Scientist: The target is endonuclease MutS2, from ecological metagenomes, possibly just one domain: MRGQTLDEAIMATDKFLDDAFIAQLNKVWVIHGKGTGVLRAGVRDYLKSHPQVKSYTFAPFNEGGDGVTVVELK

The starting design is a 92-residue minibinder: SLPPEVVRRLFRALKERVEREARSKEDIFEIVDEFIDKVVREYGPDHDFTILRGQSPAGNVPLVRIGENGRPIAQLRINGKTFKATLILFPQ

Predicted complex (target, then binder):
Amino acid sequence: MRGQTLDEAIMATDKFLDDAFIAQLNKVWVIHGKGTGVLRAGVRDYLKSHPQVKSYTFAPFNEGGDGVTVVELK
Amino acid sequence: SLPPEVVRRLFRALKERVEREARSKEDIFEIVDEFIDKVVREYGPDHDFTILRGQSPAGNVPLVRIGENGRPIAQLRINGKTFKATLILFPQ
């Protein structure tokens, strides 16, 4: 069993944000299955530099999840 | 890794529930939130996946996707006005 790397998490998020922007979505929730702060922190740093991202916030989700990143697109 | 066939079954059930039960955007939000919560609770501790949910302006919930290792497995696009939902199952 192999865990999702930070690079893979960023790639999945980036692809989805591109798809979301093309589909004219303005709000996206990103939820990871594994409870590690490293993936959450790494995705947050990536979002800081993303040209289509207007803002983002973090929210708790539930037990068993690592929280939710809520992204607003331009 | 999360078994793709499990994800496909979950998404088929989500589509059916949305089309059968939703009568408002709020219903869609509740149904999708319950689906996400169930997936995270049942599979999150042991599996490495990403759930992506998106919506358009006006508060529609147009898209829910589950993927793993940078690749999508399944997606549901929901029309917040008609409550019809389109299921996409991605090849592995």

Where does it sit?

Colleague: Its first strand pairs with the target strand carrying Trp29 and Ile31. Its second strand covers target Phe16 and Leu25, and its second helix meets target Phe61. All structures and outcomes here are computed predictions, untested by experiment.

Scientist: I'll name binder residues as the edits and target residues as what they touch. The first mutant has Thr50 to Ile, on the first strand grazing His32, and Val61 to Arg, on the second without a lasting contact. Does it bind less well than the start?

Colleague: Yes, far less well by prediction. It has no reliable placement, so contacts cannot say why.

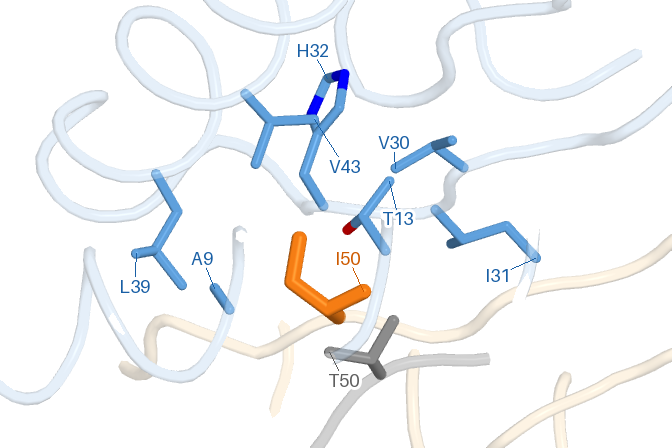
Thr50 to Ile near target His32 and Leu39, with the old side chain gray, the new orange and target residues blue. The close-ups each come from a single predicted structure, whose polar contacts are dashed; the text follows the consensus of the predictions, so the two can differ.

Scientist: Loop residue Gly44 brushes Lys34, while Ile51 pairs backbones with Ile31 and rests against it. Does Gly44 to Ala with Ile51 to Arg weaken or strengthen association?

Colleague: It greatly weakens predicted association, leaving no trustworthy pose. A charge beside hydrophobic target Ile31 may be costly.

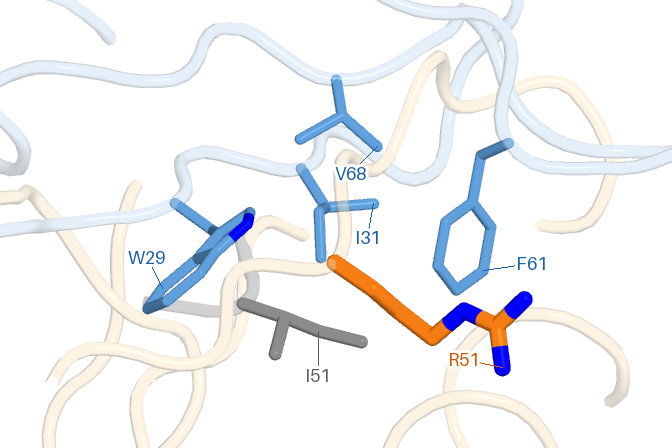
Ile51 to Arg, overlaid on the earlier pose, near target Trp29, Ile31 and Phe61.

Scientist: Should I prioritize Phe49 to Lys, Leu52 to Tyr, Asn69 to Leu and Arg77 to Tyr together? Phe49 bonds to Gly33's backbone, Leu52 lies against Phe16 and Val30, and the others skim the target.

Colleague: No, expected binding falls sharply, with no settled pose. Tyrosine might crowd target Phe16, but any of the four could be responsible.

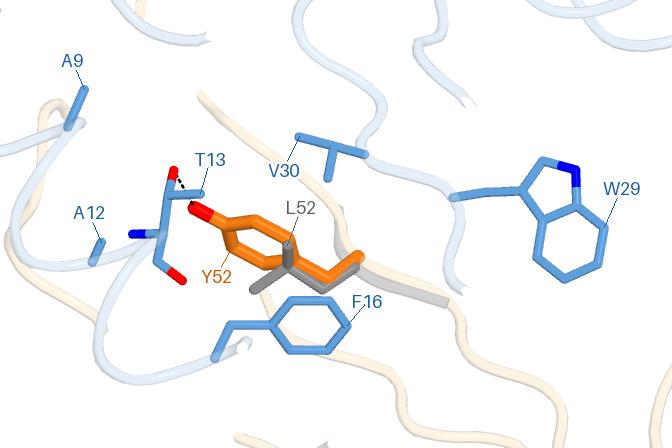
Leu52 to Tyr near target Phe16 and Val30.

Scientist: Take Ile51 to Met, against Ile31, and Leu63 to Phe, on the second strand over Phe16 and Leu25. Does this mutant bind less well?

Colleague: Yes, far less well in the model, and its placement is uncertain. Both stay hydrophobic, so shape probably matters.

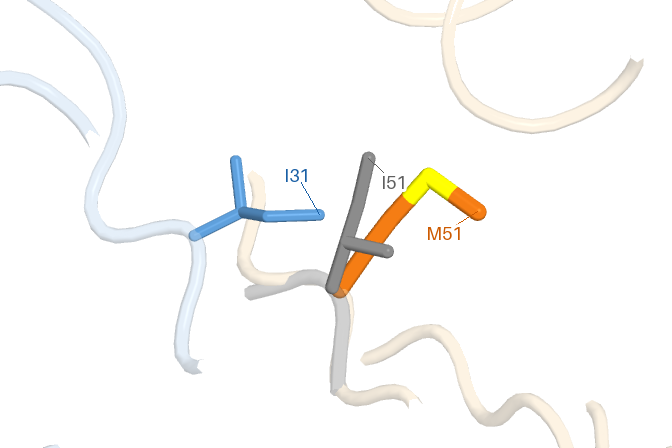
Ile51 to Met beside target Ile31.

Scientist: First-strand Gly54 hardly reaches Phe16 and Leu25, and second-strand Gly67 has no regular partner. Does Gly54 to Ala with Gly67 to Ile weaken or strengthen association?

Colleague: It greatly strengthens predicted association and becomes the incumbent. Ala54 sits against target Phe16 and Leu25, and Ile67 against target Ala12. Replacing glycines plausibly fills hydrophobic gaps and steadies the strands, though their shares are unknown.

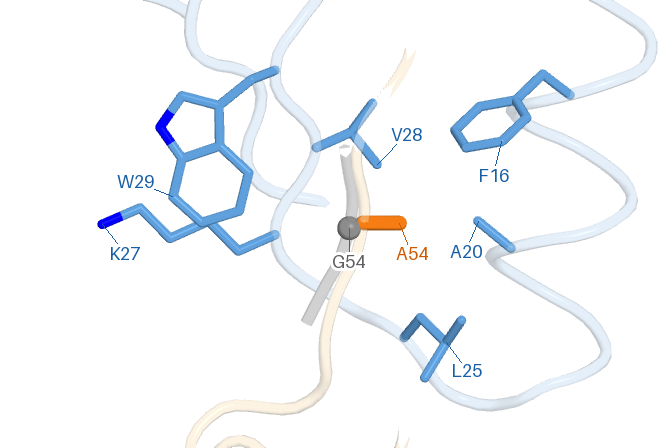
Gly54 to Ala near target Phe16 and Leu25.

Scientist: Should I prioritize Ile36 to Met, Phe49 to Asn, Leu52 to Trp and Gln55 to Ile? Helical Ile36 meets Ile31, and Leu52 meets Phe16. Backbone bonds join Phe49 to Gly33, and Gln55 to Asn26 and Lys27.

Colleague: No, computed binding drops far below the incumbent's, without a dependable pose. Tryptophan may be too bulky, though it isn't isolated.

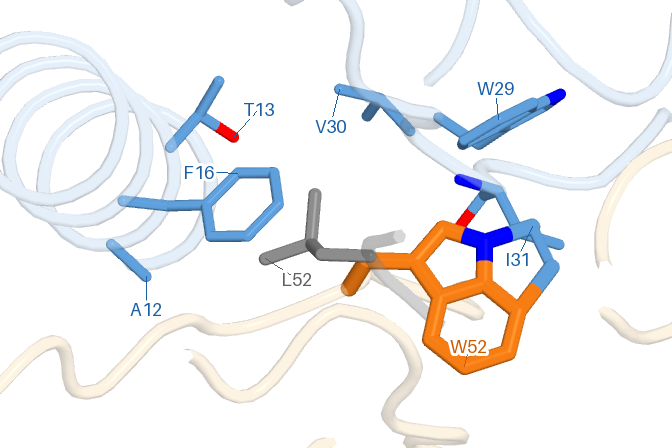
Leu52 to Trp near target Phe16 and Val30.

Scientist: Helical Arg41 has no steady partner, while second-strand Arg65 lies on Phe16 and forms a salt bridge with Asp19. Does Arg41 to Glu with Arg65 to Leu bind less well?

Colleague: Yes, less well by prediction. Leu65 keeps target Phe16 but loses the bridge. The binder shifts, gaining contacts around target Ala9 and shedding others at Trp29, Ile31 and Leu25, apparently a poor trade.

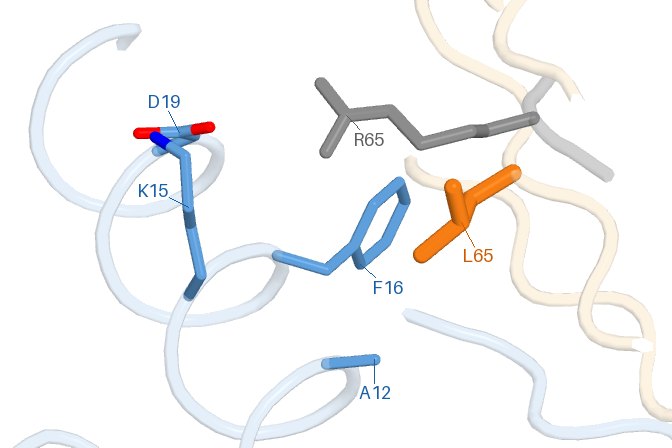
Arg65 to Leu near target Phe16 and Asp19.

Scientist: Thr50 to Ile and Val61 to Arg return, with Pro62 to Ile and Leu63 to Lys. Thr50 grazes Val30, Pro62 lacks a stable contact, Val61 touches Leu25, and Leu63 covers Phe16 and Leu25. Weaker or stronger?

Colleague: Stronger in the model, making this the incumbent. Ile50 meets target His32 and Leu39, Arg61 bonds to target Ala23's backbone, and binder Asp48 gains target Gly35 and Leu39. Lys63 keeps leucine's partners, presumably through its hydrocarbon stem, while Ile62 gains none and Arg65 loses its salt bridge. No single edit can be credited.

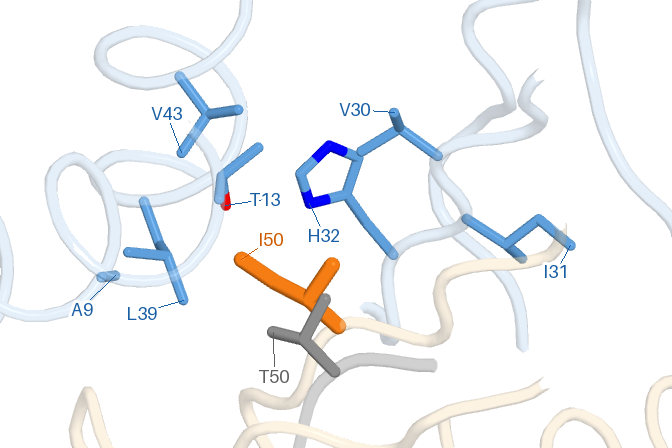
Thr50 to Ile near target Val30, His32 and Leu39.

Scientist: Gly44 now bonds to Lys34's backbone, and Ile51 still pairs with Ile31. Should I prioritize Gly44 to His with Ile51 to Tyr?

Colleague: No, predicted binding falls steeply. Tyr51 keeps its pairing, but the binder's loop loses backbone bonds to target Gly33 and Lys34. Either edit might displace it.

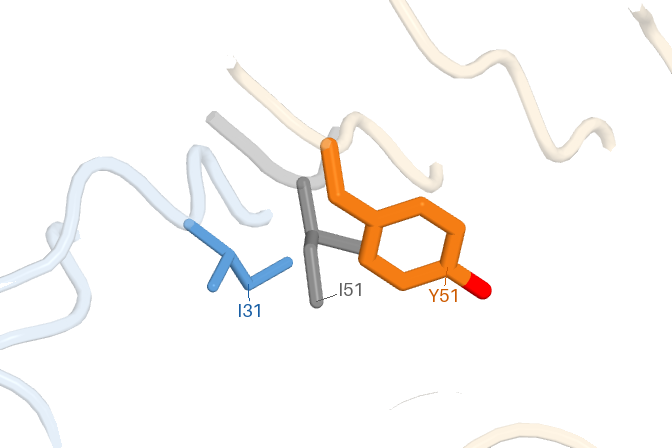
Ile51 to Tyr beside target Ile31.

Scientist: Ile50 touches His32 and Leu39, and Leu52 touches Phe16 and Val30. Does Ile50 to Tyr with Leu52 to Phe bind less well?

Colleague: Yes, less well as modelled. Yet both rings reach further, Tyr50 to target Ala9 and Val43, and Phe52 to target Ala12 and Thr13. These added contacts don't explain the decline.

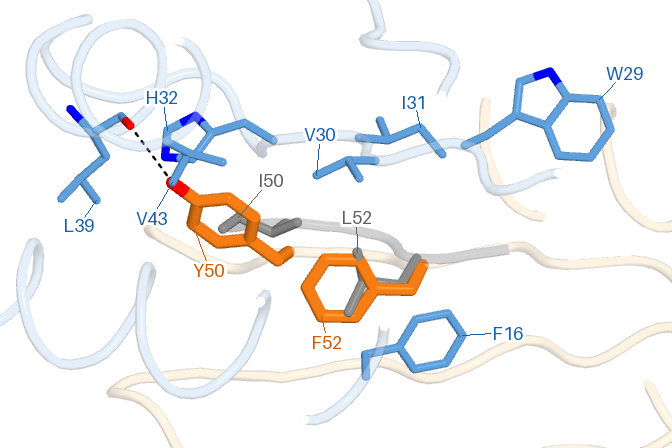
Ile50 to Tyr and Leu52 to Phe near target Phe16, Val30 and Leu39.

Scientist: Consider Val40 to Asn, Lys63 to Val, Arg65 to Val and Gly70 to Arg. Helical Val40 meets Phe61 and Gly64, Lys63 and Arg65 cover Phe16, and loop Gly70 skims Glu8. Weaker or stronger?

Colleague: Predicted association weakens. Both valines retain target Phe16 and Arg70 reaches target Glu8 and Met11, but Asn40 loses valine's partners. Losing that hydrophobic contact and several loop contacts may outweigh the gains.

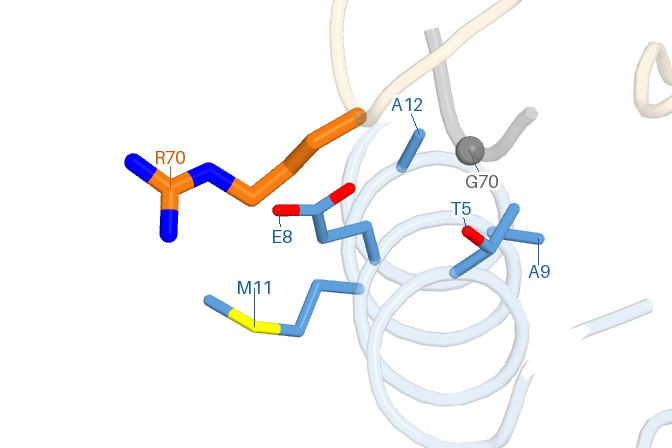
Gly70 to Arg near target Glu8 and Met11.

Scientist: Should I prioritize Val6 to Glu, off the interface on the first helix, with His47 to Phe, in the loop brushing Gly33 through Gly35?

Colleague: There's no particular reason, since expected binding is about unchanged. Neither gains a contact, probably because both are peripheral. The incumbent stays.

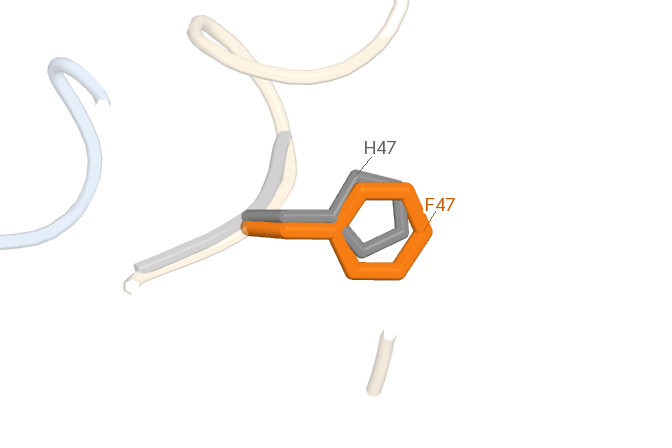
His47 to Phe, with no target residue close enough to draw.

Scientist: Arg41 grazes Glu63, and Ala54 rests on Phe16 and Leu25. Does Arg41 to Lys with Ala54 to Gly bind less well?

Colleague: Yes, less well by prediction. Lys41 still only grazes, while Gly54 scarcely reaches alanine's partners. The missing methyl is the likelier cause, although two residues change.

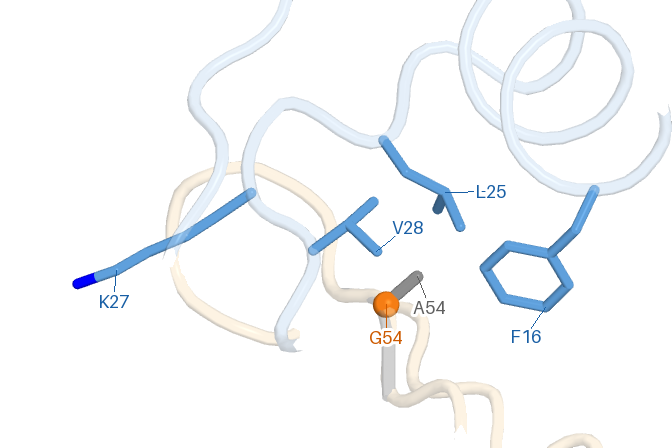
Ala54 to Gly near target Phe16 and Leu25.

Scientist: Arg53 pairs backbones with Trp29 and lies against it, next to Ala54 on Phe16 and Leu25. Does Arg53 to Val with Ala54 to Glu weaken or strengthen association?

Colleague: It severely weakens modelled association, and no clear pose emerges. Glutamate probably suits that tight hydrophobic spot poorly, and valine may cover target Trp29 less well.

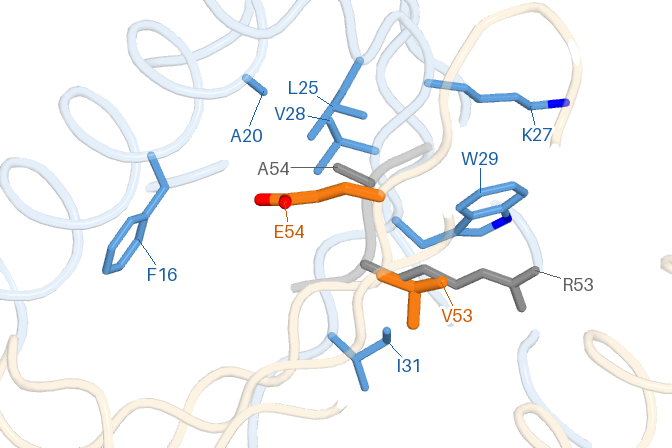
Ala54 to Glu and Arg53 to Val near target Phe16, Leu25 and Trp29.

Scientist: Should I prioritize Asp48 to Leu with Ile50 to Arg? Both original residues touch Leu39, with Asp48 also on Gly35 and Ile50 on His32.

Colleague: No, computed binding falls a long way. Leu48 loses contact, Arg50 only skims the surface, and binder Gly44 loses its backbone bond. Charge may be unwelcome in the hydrophobic space Ile50 occupies.

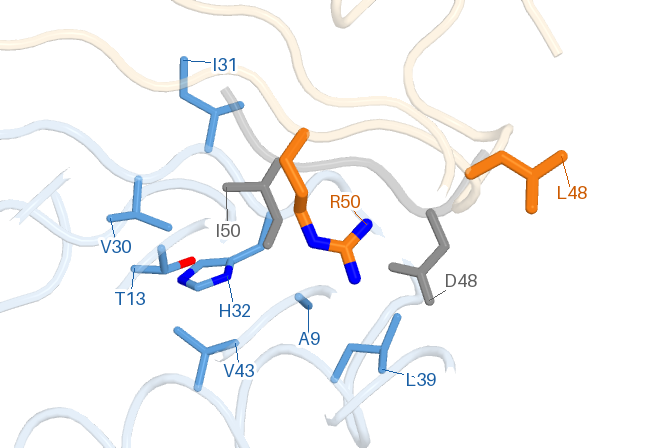
Ile50 to Arg and Asp48 to Leu near target His32 and Leu39.

Scientist: Ile50 to Thr and Arg61 to Val restore two starting residues. Ile50 meets His32 and Leu39, and Arg61 meets Ala23 and Leu25. Does this mutant bind less well?

Colleague: No, about as well by prediction, and the incumbent stays. Thr50 hydrogen-bonds to target His32, and Val61 keeps target Leu25. This suggests the earlier gain owes more to Ile62, Lys63 or both.

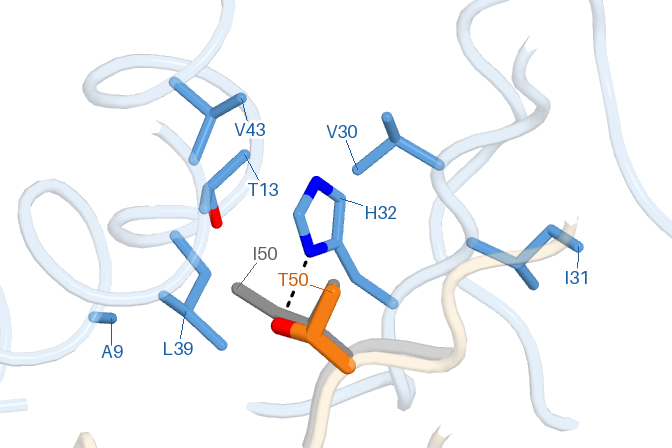
Ile50 to Thr near target His32 and Leu39.

Scientist: Take Ile36 to Thr, Arg53 to Leu, Ala54 to Val and Ile67 to Phe. The originals touch Ile31, Trp29, Phe16 and Ala12, respectively. Weaker or stronger?

Colleague: Much weaker as modelled, with no credible placement. Larger side chains at binder positions 54 and 67 might overfill their spaces, but the edits can't be separated.

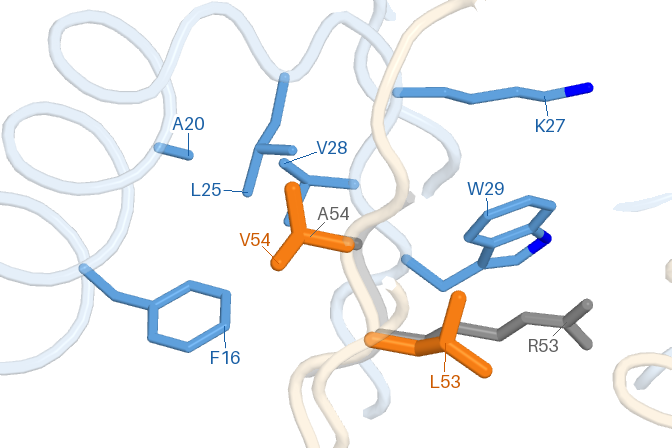
Ala54 to Val and Arg53 to Leu near target Phe16, Leu25 and Trp29.

Scientist: Should I prioritize Gln55 to Leu, Lys63 to Met, Arg65 to Ile and Ile67 to Thr? Gln55 rests on Trp29, Lys63 and Arg65 on Phe16, and Ile67 on Ala12.

Colleague: No, expected binding drops greatly. The first three keep those partners, but Thr67 hardly reaches target Ala12, and binder Ile36 trades target Ile31 for Lys34. Lost hydrophobic packing may outweigh new polar contacts elsewhere.

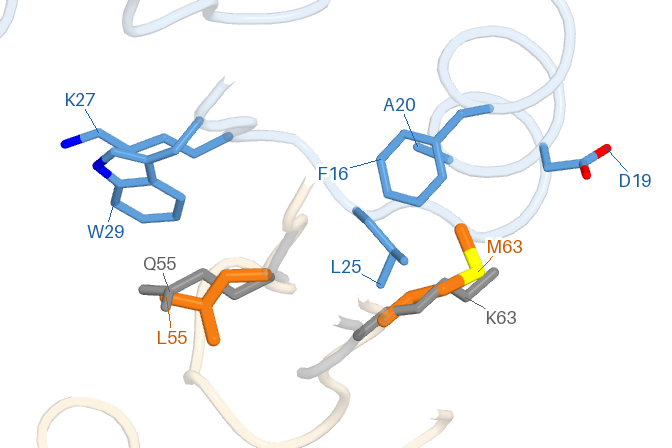
Gln55 to Leu and Lys63 to Met near target Phe16, Leu25 and Trp29.

Scientist: Gly44 bonds to Lys34's backbone, and Gln55 to those of Asn26 and Lys27. Does Gly44 to Leu with Gln55 to Leu bind less well?

Colleague: No, predicted binding is similar, so the incumbent remains. Leu55 keeps its backbone bonds, which need no glutamine side chain. The binder's loop loses its bonds, but Leu44 on target Gly33 and His47 on target Gly35 may compensate.

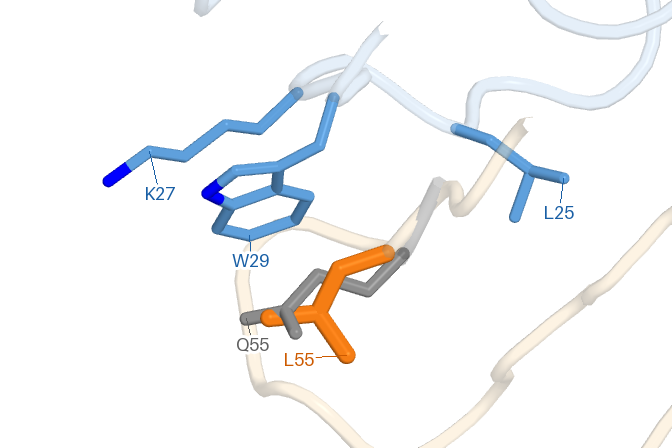
Gln55 to Leu near target Lys27 and Trp29.

Scientist: Which design is best overall?

Colleague: The one carrying Gly54 to Ala, Gly67 to Ile, Thr50 to Ile, Val61 to Arg, Pro62 to Ile and Leu63 to Lys. It has a confidently modelled interface and is predicted to bind far better than the start: SLPPEVVRRLFRALKERVEREARSKEDIFEIVDEFIDKVVREYGPDHDFIILRAQSPAGNRIKVRIIENGRPIAQLRINGKTFKATLILFPQ

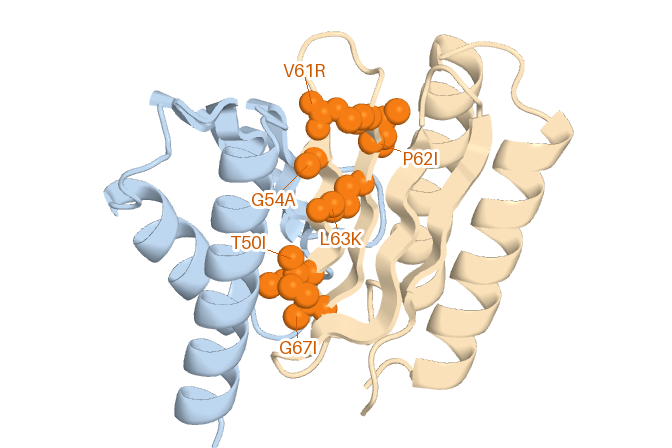
The final complex, target pale blue and binder pale orange, with side chains that differ from the start as orange spheres.

Scientist: What does this target want from a binder?

Colleague: The predictions favor a strand paired along target Asn26 through Gly33, with closely fitting side chains: Ile51 on target Ile31, Leu52 on target Phe16 and Val30, Arg53 along target Trp29, and small Ala54 against target Phe16 and Leu25.

Around that strand, they favor hydrophobic Ile67 on target Ala12, the long stems of Lys63 and Arg65 over target Phe16, and aliphatic Ile36 and Val40 against target Phe61. Binder position 50 appears to accept Ile or Thr, 55 Gln or Leu, and 61 Arg or Val.

They disfavor mutants with charges at binder positions 50, 51 or 54, or aromatic rings at 50 through 52, although those edits always come with others. Fit appears to matter more than simply touching more of the target.